# Side-chain edits in a minibinder against a Bacteroidota glycosyltransferase

The starting design was a 67-residue minibinder that laid two helices against a glycosyltransferase from Bacteroidota. All structures and binding effects described here were computed, and none was measured.

Target sequence: MILVLLGTFVTDFKRPLVEIERLCEEGIITEEVIVQSGYTVFNEARHLTLRAFISPVEMAELHRRARVVITHAGAGSVTNAIKAEKKVIAIPRLAKYGEHVDDHQLEILHELAALNYILPWHDHVPLEEVLTKLDNFEPRSFIPGRSNMINYLINYVDSL

Starting binder: GEEEKEEKLRKMEEAYQKLKSILEERLDEVAKENPEDEDVKHRMLAIKLEIRFLSEYKMNKSIEIRQ

Predicted complex (target, then binder):
Amino acid sequence: MILVLLGTFVTDFKRPLVEIERLCEEGIITEEVIVQSGYTVFNEARHLTLRAFISPVEMAELHRRARVVITHAGAGSVTNAIKAEKKVIAIPRLAKYGEHVDDHQLEILHELAALNYILPWHDHVPLEEVLTKLDNFEPRSFIPGRSNMINYLINYVDSL
Amino acid sequence: GEEEKEEKLRKMEEAYQKLKSILEERLDEVAKENPEDEDVKHRMLAIKLEIRFLSEYKMNKSIEIRQ
Repeated sequence: MILVLLGTFVTDFKRPLVEIERLCEEGIITEEVIVQSGYTVFNEARHLTLRAFISPVEMAELHRRARVVITHAGAGSVTNAIKAEKKVIAIPRLAKYGEHVDDHQLEILHELAALNYILPWHDHVPLEEVLTKLDNFEPRSFIPGRSNMINYLINYVDSL
Repeated sequence: GEEEKEEKLRKMEEAYQKLKSILEERLDEVAKENPEDEDVKHRMLAIKLEIRFLSEYKMNKSIEIRQ
């Protein structure tokens, strides 16, 4: 099974889904594809199972089932997939396509790829080219744990 | 009401900026050790990911609060 994570940011991010659907139609992808779509609408999907939001318990199960994770380059999504010991293909949301407010995901992508944590799916690169690199991709499996500062902010805001 | 939402957003932004500042200081300290060292690069990346997680959390939570 391929797990696809678009994240839950409010803007559309169908660009990776267009390519994934094309490869499904062409018979290059023949396995089940499950998509965390968030706010993205993709009515053209014939081969993808779109789920707007996924509970943490179900998300953990989907990570266990996944052969590969294709994800937006959000810090949380990438970190969770690496901790689940999955090969990660990361594609950044880009400001020029209205996918995010800035290009911070591209910065994260470059650093993660440079240190061999993920396989980057750069703009204008066809997905089949990225997939040919997957079998020989030997990622690092360790990312340092989340600090108490993240938990502090979450708990503080929840108490307001 | 709208005053309560704006106060919550202000308090969240203030807390976020304090934590971001602490992480940026830690990042600068790690970078002084030898930024070409492989271990230092991984430790710097970990701190950068924390800063990005805080920013992503704040952005998403701000949208939720305004709704």

Binder helix 1 rested on the target's largely hydrophobic C-terminal stretch, from M149 to L160. Helix 2 shared that surface and also reached target L112, L115 and Y117, the G74–G76 segment, and the F9 loop. Binder H42, E50 and E56 supplied hydrogen bonds, while E38, K48, R52 and K61 formed salt bridges.

In each round, a script applied two edits to the best design so far, called the incumbent.

## Round 1

F53Y with L54R was disfavored by the calculation. In helix 2, Y53 lost target I150, and R54 exchanged packing on target I150 and L153 for contacts with I154, N155 and D158. The binder shifted, and helix 1 lost contacts. A new hydrogen bond and salt bridge apparently could not replace the hydrophobic fit.

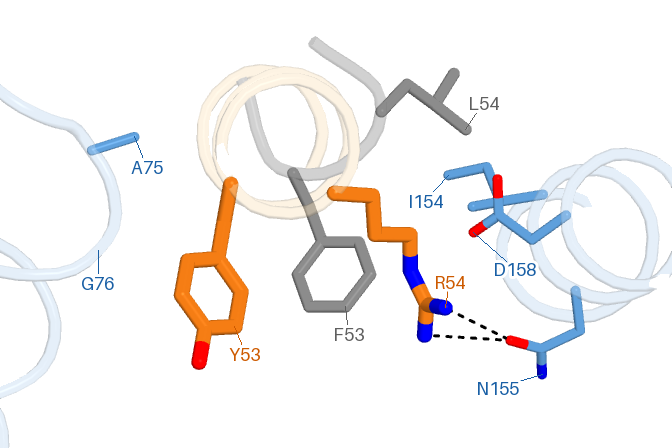
L54R and F53Y near target G76, I154, N155 and D158, with the old binder laid onto the new pose (old side chains gray, new orange, target blue). In every panel, a dashed line is a polar contact in that particular model; the text counts only contacts that most of the models share.

## Round 2

A15S and L19Y, both in helix 1, left predicted binding about the same. S15 still met target Y156, and Y19 kept target M149, Y152 and L153, suggesting room for an aromatic ring. The starting design remained the incumbent.

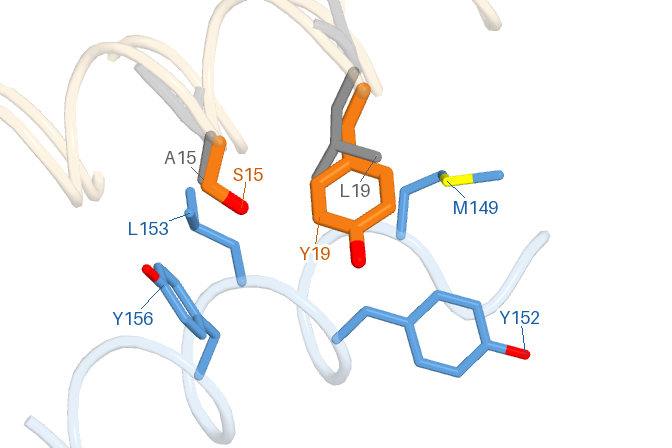
L19Y and A15S beside target M149, Y152, L153 and Y156.

## Round 3

E38Q and E50Q were neutral in the calculation and were not retained. Q38 gave up the salt bridge to target R140, while Q50 kept one hydrogen bond to target S147 and packing on I150. Neither helix 2 charge seemed essential.

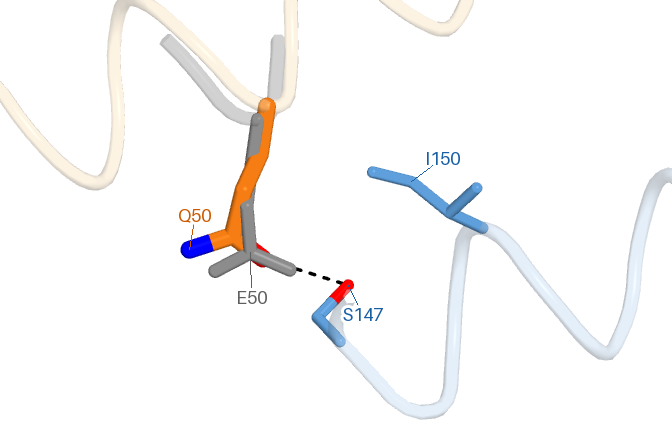
E50Q with target S147 and I150.

## Round 4

L45T with A46L made little predicted difference, so the incumbent stood. The smaller T45 lost target L112 and Y117, whereas L46 reached target I143 and P144, where alanine had made no steady contact. Gain and loss may have cancelled.

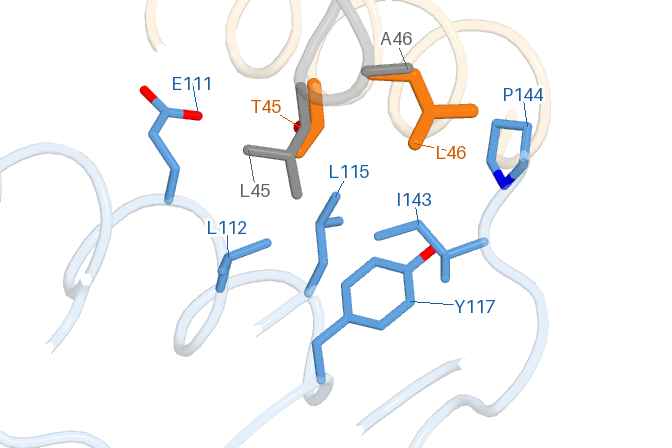
L45T and A46L among target L112, L115, Y117, I143 and P144.

## Round 5

The predicted effect of L23I and K61E was strongly negative. Binder L23 had touched target M149, and K61 had paired with target D158. The variant could not be placed reliably, so repulsion between E61 and D158 was a plausible but unconfirmed cause.

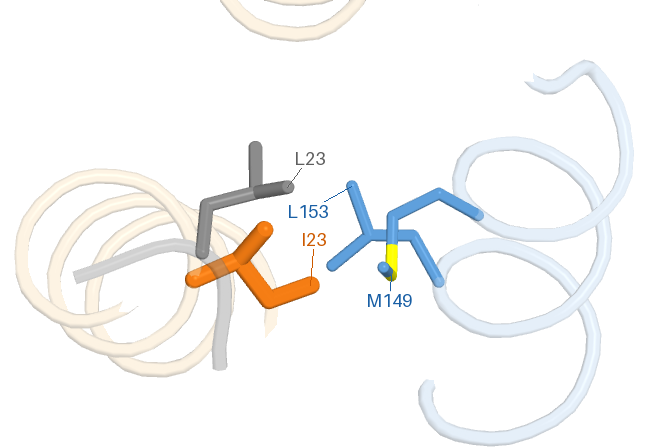
L23I near target M149 and L153.

## Round 6

L54M and M59L were predicted to stabilize the complex, and both entered the incumbent. M54 kept target L153 but lost I150, and L59 kept target F9 but lost H100 and V101. Binder E56 gained a hydrogen bond to target H104. With fewer contacts at the edited sites, the improvement had no clear structural explanation.

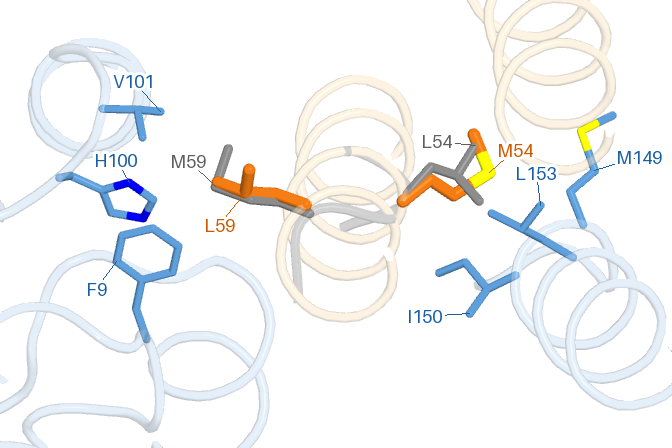
L54M and M59L with target F9, H100, V101, I150 and L153.

## Round 7

F53Y with E56I was strongly disfavored by the calculation. Y53 preserved packing on target G76 and I150, but I56 could not hydrogen-bond to target H104 and only grazed F9 and H100. Losing that polar contact probably hurt, though the added tyrosine hydroxyl may also have contributed.

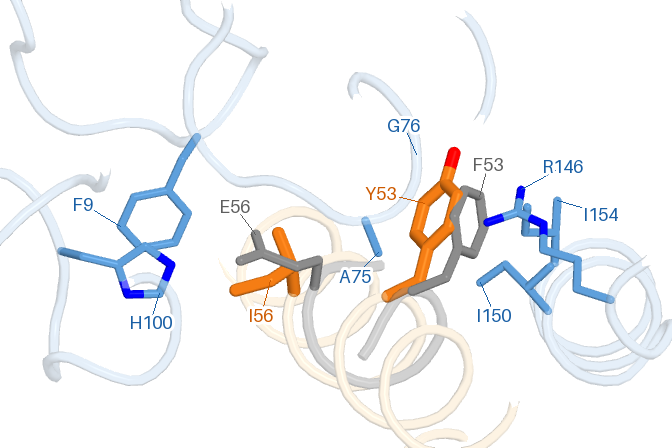
F53Y and E56I near target F9, G76, H100 and I150.

## Round 8

L19M and E56Y had a negative predicted effect. M19 kept all of leucine's partners, whereas Y56 traded the hydrogen bond with target H104 for packing on F9. Binder L45, K48 and E50 also lost contacts. Position 56 was the likelier source of the penalty.

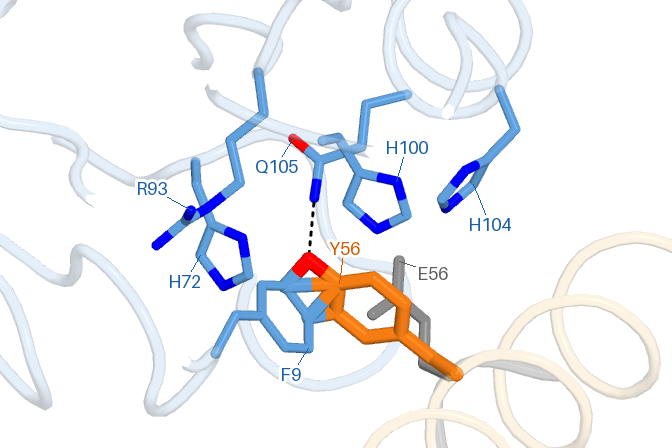
E56Y among target F9, H100 and H104.

## Round 9

E50Y and M54G were predicted to destabilize the complex greatly, and no dependable binding arrangement emerged. The edits removed the side chains that had bonded to target S147 and covered target L153. Glycine, a poor helix former, may also have weakened helix 2.

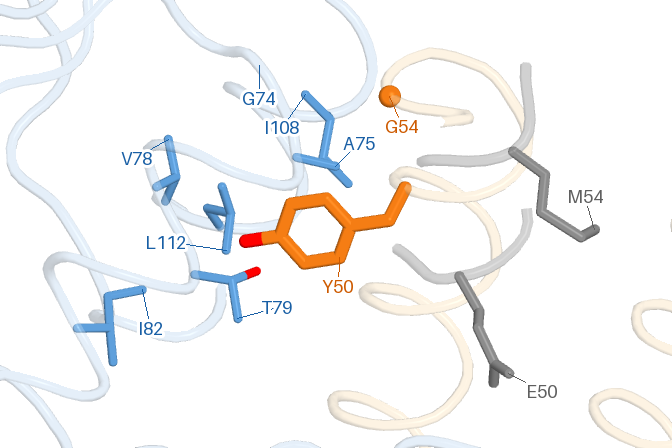
E50Y and M54G laid onto the earlier design's pose, with target A75, T79, I108 and L112.

## Round 10

The calculation disfavored L49A with E50G. Binder L49 had rested on target A75 and F142, but alanine only brushed the surface. G50 lost the hydrogen bonds to target S147, and binder E56 lost its bond to target H104. The two truncations probably left the middle of helix 2 poorly supported.

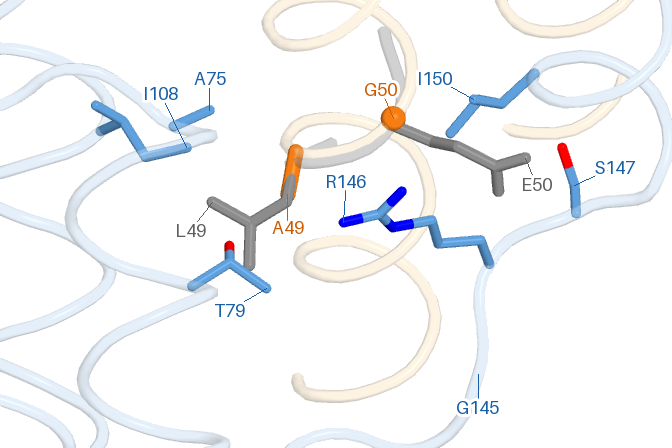
L49A and E50G near target A75, I108, S147 and I150.

## Round 11

L19I and I22K produced no appreciable predicted change and were set aside. I19 retained target M149, Y152 and L153, and K22 still lay against M149, presumably through its aliphatic stem. This part of helix 1 again appeared tolerant.

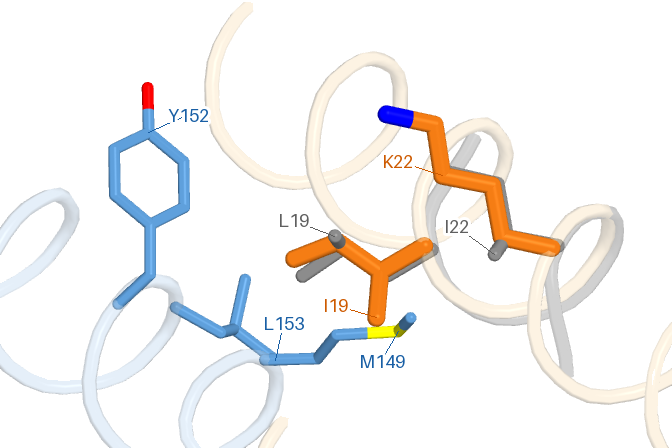
L19I and I22K beside target M149, Y152 and L153.

## Round 12

The predicted effect of H42W and K61M was positive, and both were carried forward. W42 left target Y117 and R140 to lie along F142, I143 and P144, hydrogen-bonding to the F142 backbone. M61 kept target V157 without the D158 salt bridge. Binder L45 and L49 also reached target P144, so broader loop packing may have outweighed the lost polar contacts.

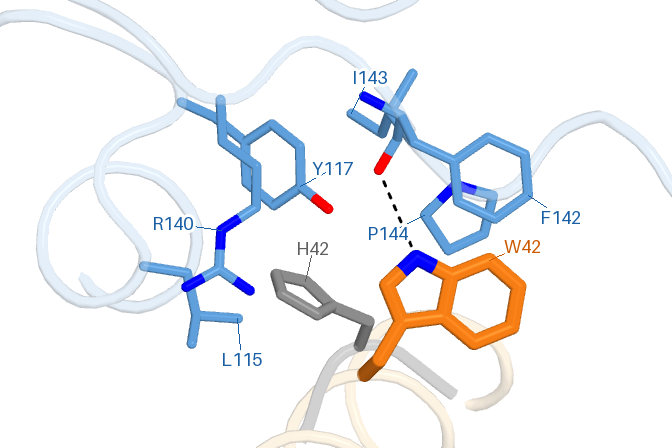
H42W with target Y117, R140, F142, I143 and P144.

## Round 13

L45A with L59Q had a large negative predicted effect. A45 surrendered close packing on target L112, L115, Y117 and P144, and nearby binder W42 lost target F142. Q59 no longer held target F9 or V101. Hydrophobic contact was thus lost at two separate sites, either of which could explain the result.

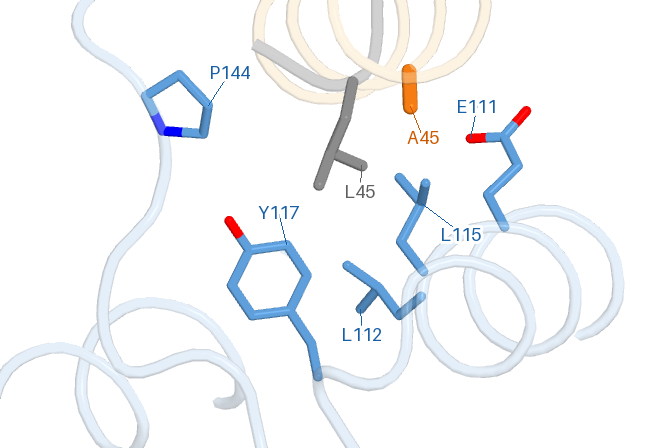
L45A among target L112, L115, Y117 and P144.

## Round 14

W42H and F53M were favored by the calculation and gave a new incumbent. The restored histidine recovered its hydrogen bonds to target Y117 and R140. M53 kept target A75 and I150 and exchanged T79 and R146 for G76, perhaps fitting there through its flexibility. Because position 42 had reverted, F53M and K61M together accounted for the advance over the round 6 design.

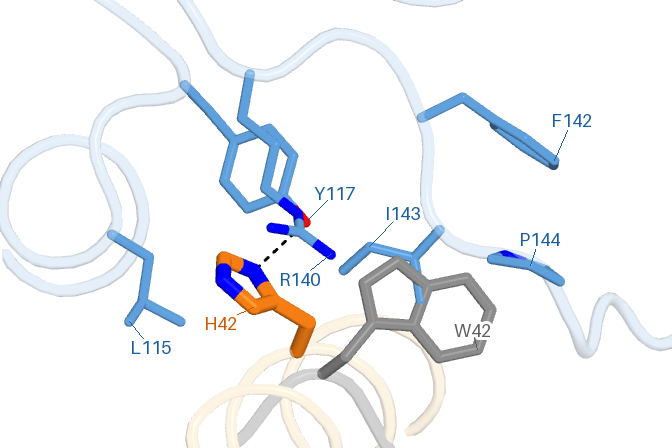
W42H with target L115, Y117, R140 and F142.

## Round 15

L49I and E50K were predicted to be strongly destabilizing. The β-branched I49 made only glancing contact with target A75. K50 still touched target S147 but lost the hydrogen bonds to it and to the M149 and I150 backbone. Lysine's side chain cannot accept bonds from backbone amides, which likely made it a poor match for the start of this target helix.

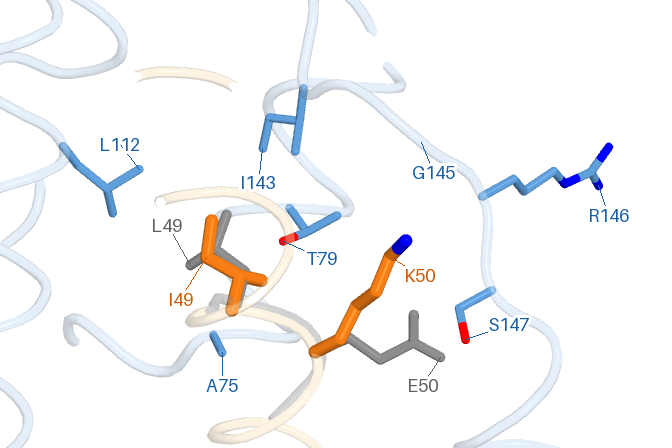
E50K and L49I near target A75, T79, L112 and S147.

## Round 16

For K8L and I22A, the predicted effect was negative. L8 maintained contact with target L160, but A22 scarcely reached target M149, and binder K11 lost target Y156. Since lysine had been tolerated at position 22, side-chain length may have mattered there.

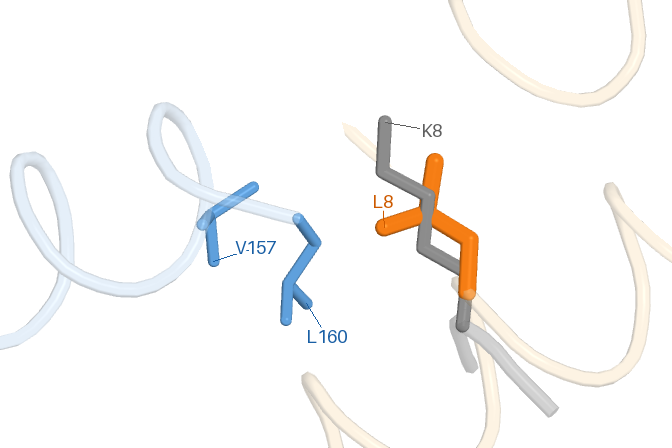
K8L beside target V157 and L160.

## Round 17

Y16M with E56I was heavily disfavored by the calculation. In helix 1, M16 still met target L153. Binder E56 had lain against target G74 and A75 and bonded to the A75 backbone, whereas I56 found no lasting partner. Binder M53, M54 and L59 also lost contacts, suggesting that the glutamate helped seat helix 2.

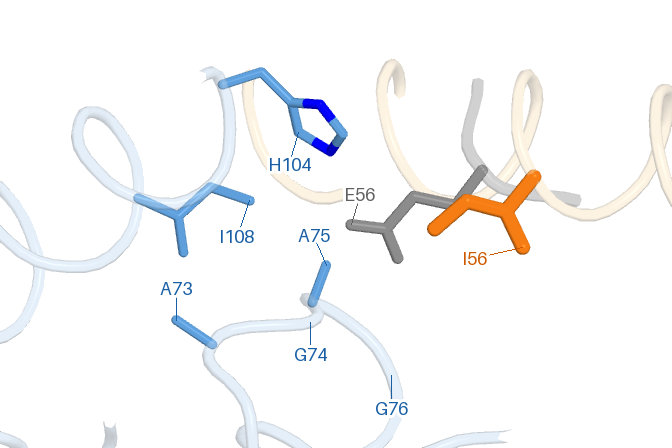
E56I near target G74, A75, G76 and H104.

## The final design and what the target wants

The round 14 incumbent was the overall best, and the calculation favored it greatly over the start. It carried F53M, L54M, M59L and K61M, all in helix 2.

Final binder: GEEEKEEKLRKMEEAYQKLKSILEERLDEVAKENPEDEDVKHRMLAIKLEIRMMSEYKLNMSIEIRQ

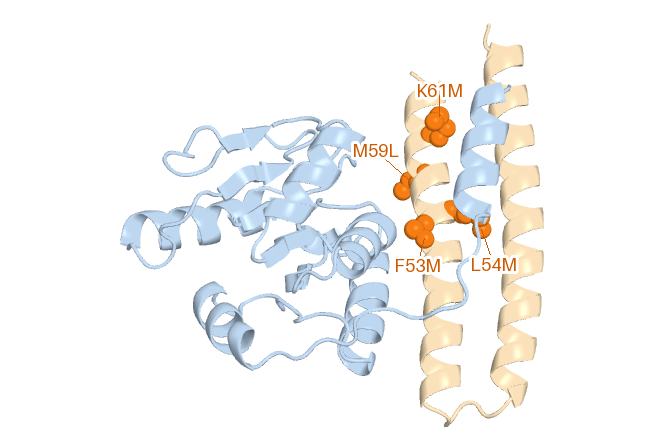
The whole final complex, with the target pale blue, the binder pale orange and side chains that differ from the start as orange spheres.

Because edits came in pairs, preferences at single positions are inferences. The predictions favored a nonpolar face on binder helix 2: L45 against target L112, L115 and Y117; L49 and M53 around target A75; M54, Y57 and M61 along the target's C-terminal helix; and L59 and I63 on target F9. In helix 1, position 19 accepted several bulky side chains, and position 22 seemed to need enough length to reach target M149.

The predictions also favored hydrogen-bond acceptors at binder positions 50 and 56, with glutamate at both and glutamine tolerated at 50. Either histidine or tryptophan served at binder position 42, and the salt bridges from positions 38 and 61 appeared dispensable.

Disfavored pairs included those that put isoleucine or tyrosine at binder position 56, tyrosine at 53, lysine, tyrosine or glycine at 50, or glutamate at 61. The calculations likewise argued against arginine or glycine at 54, glutamine at 59, isoleucine at 49, and trimming positions 22, 45 or 49 to alanine.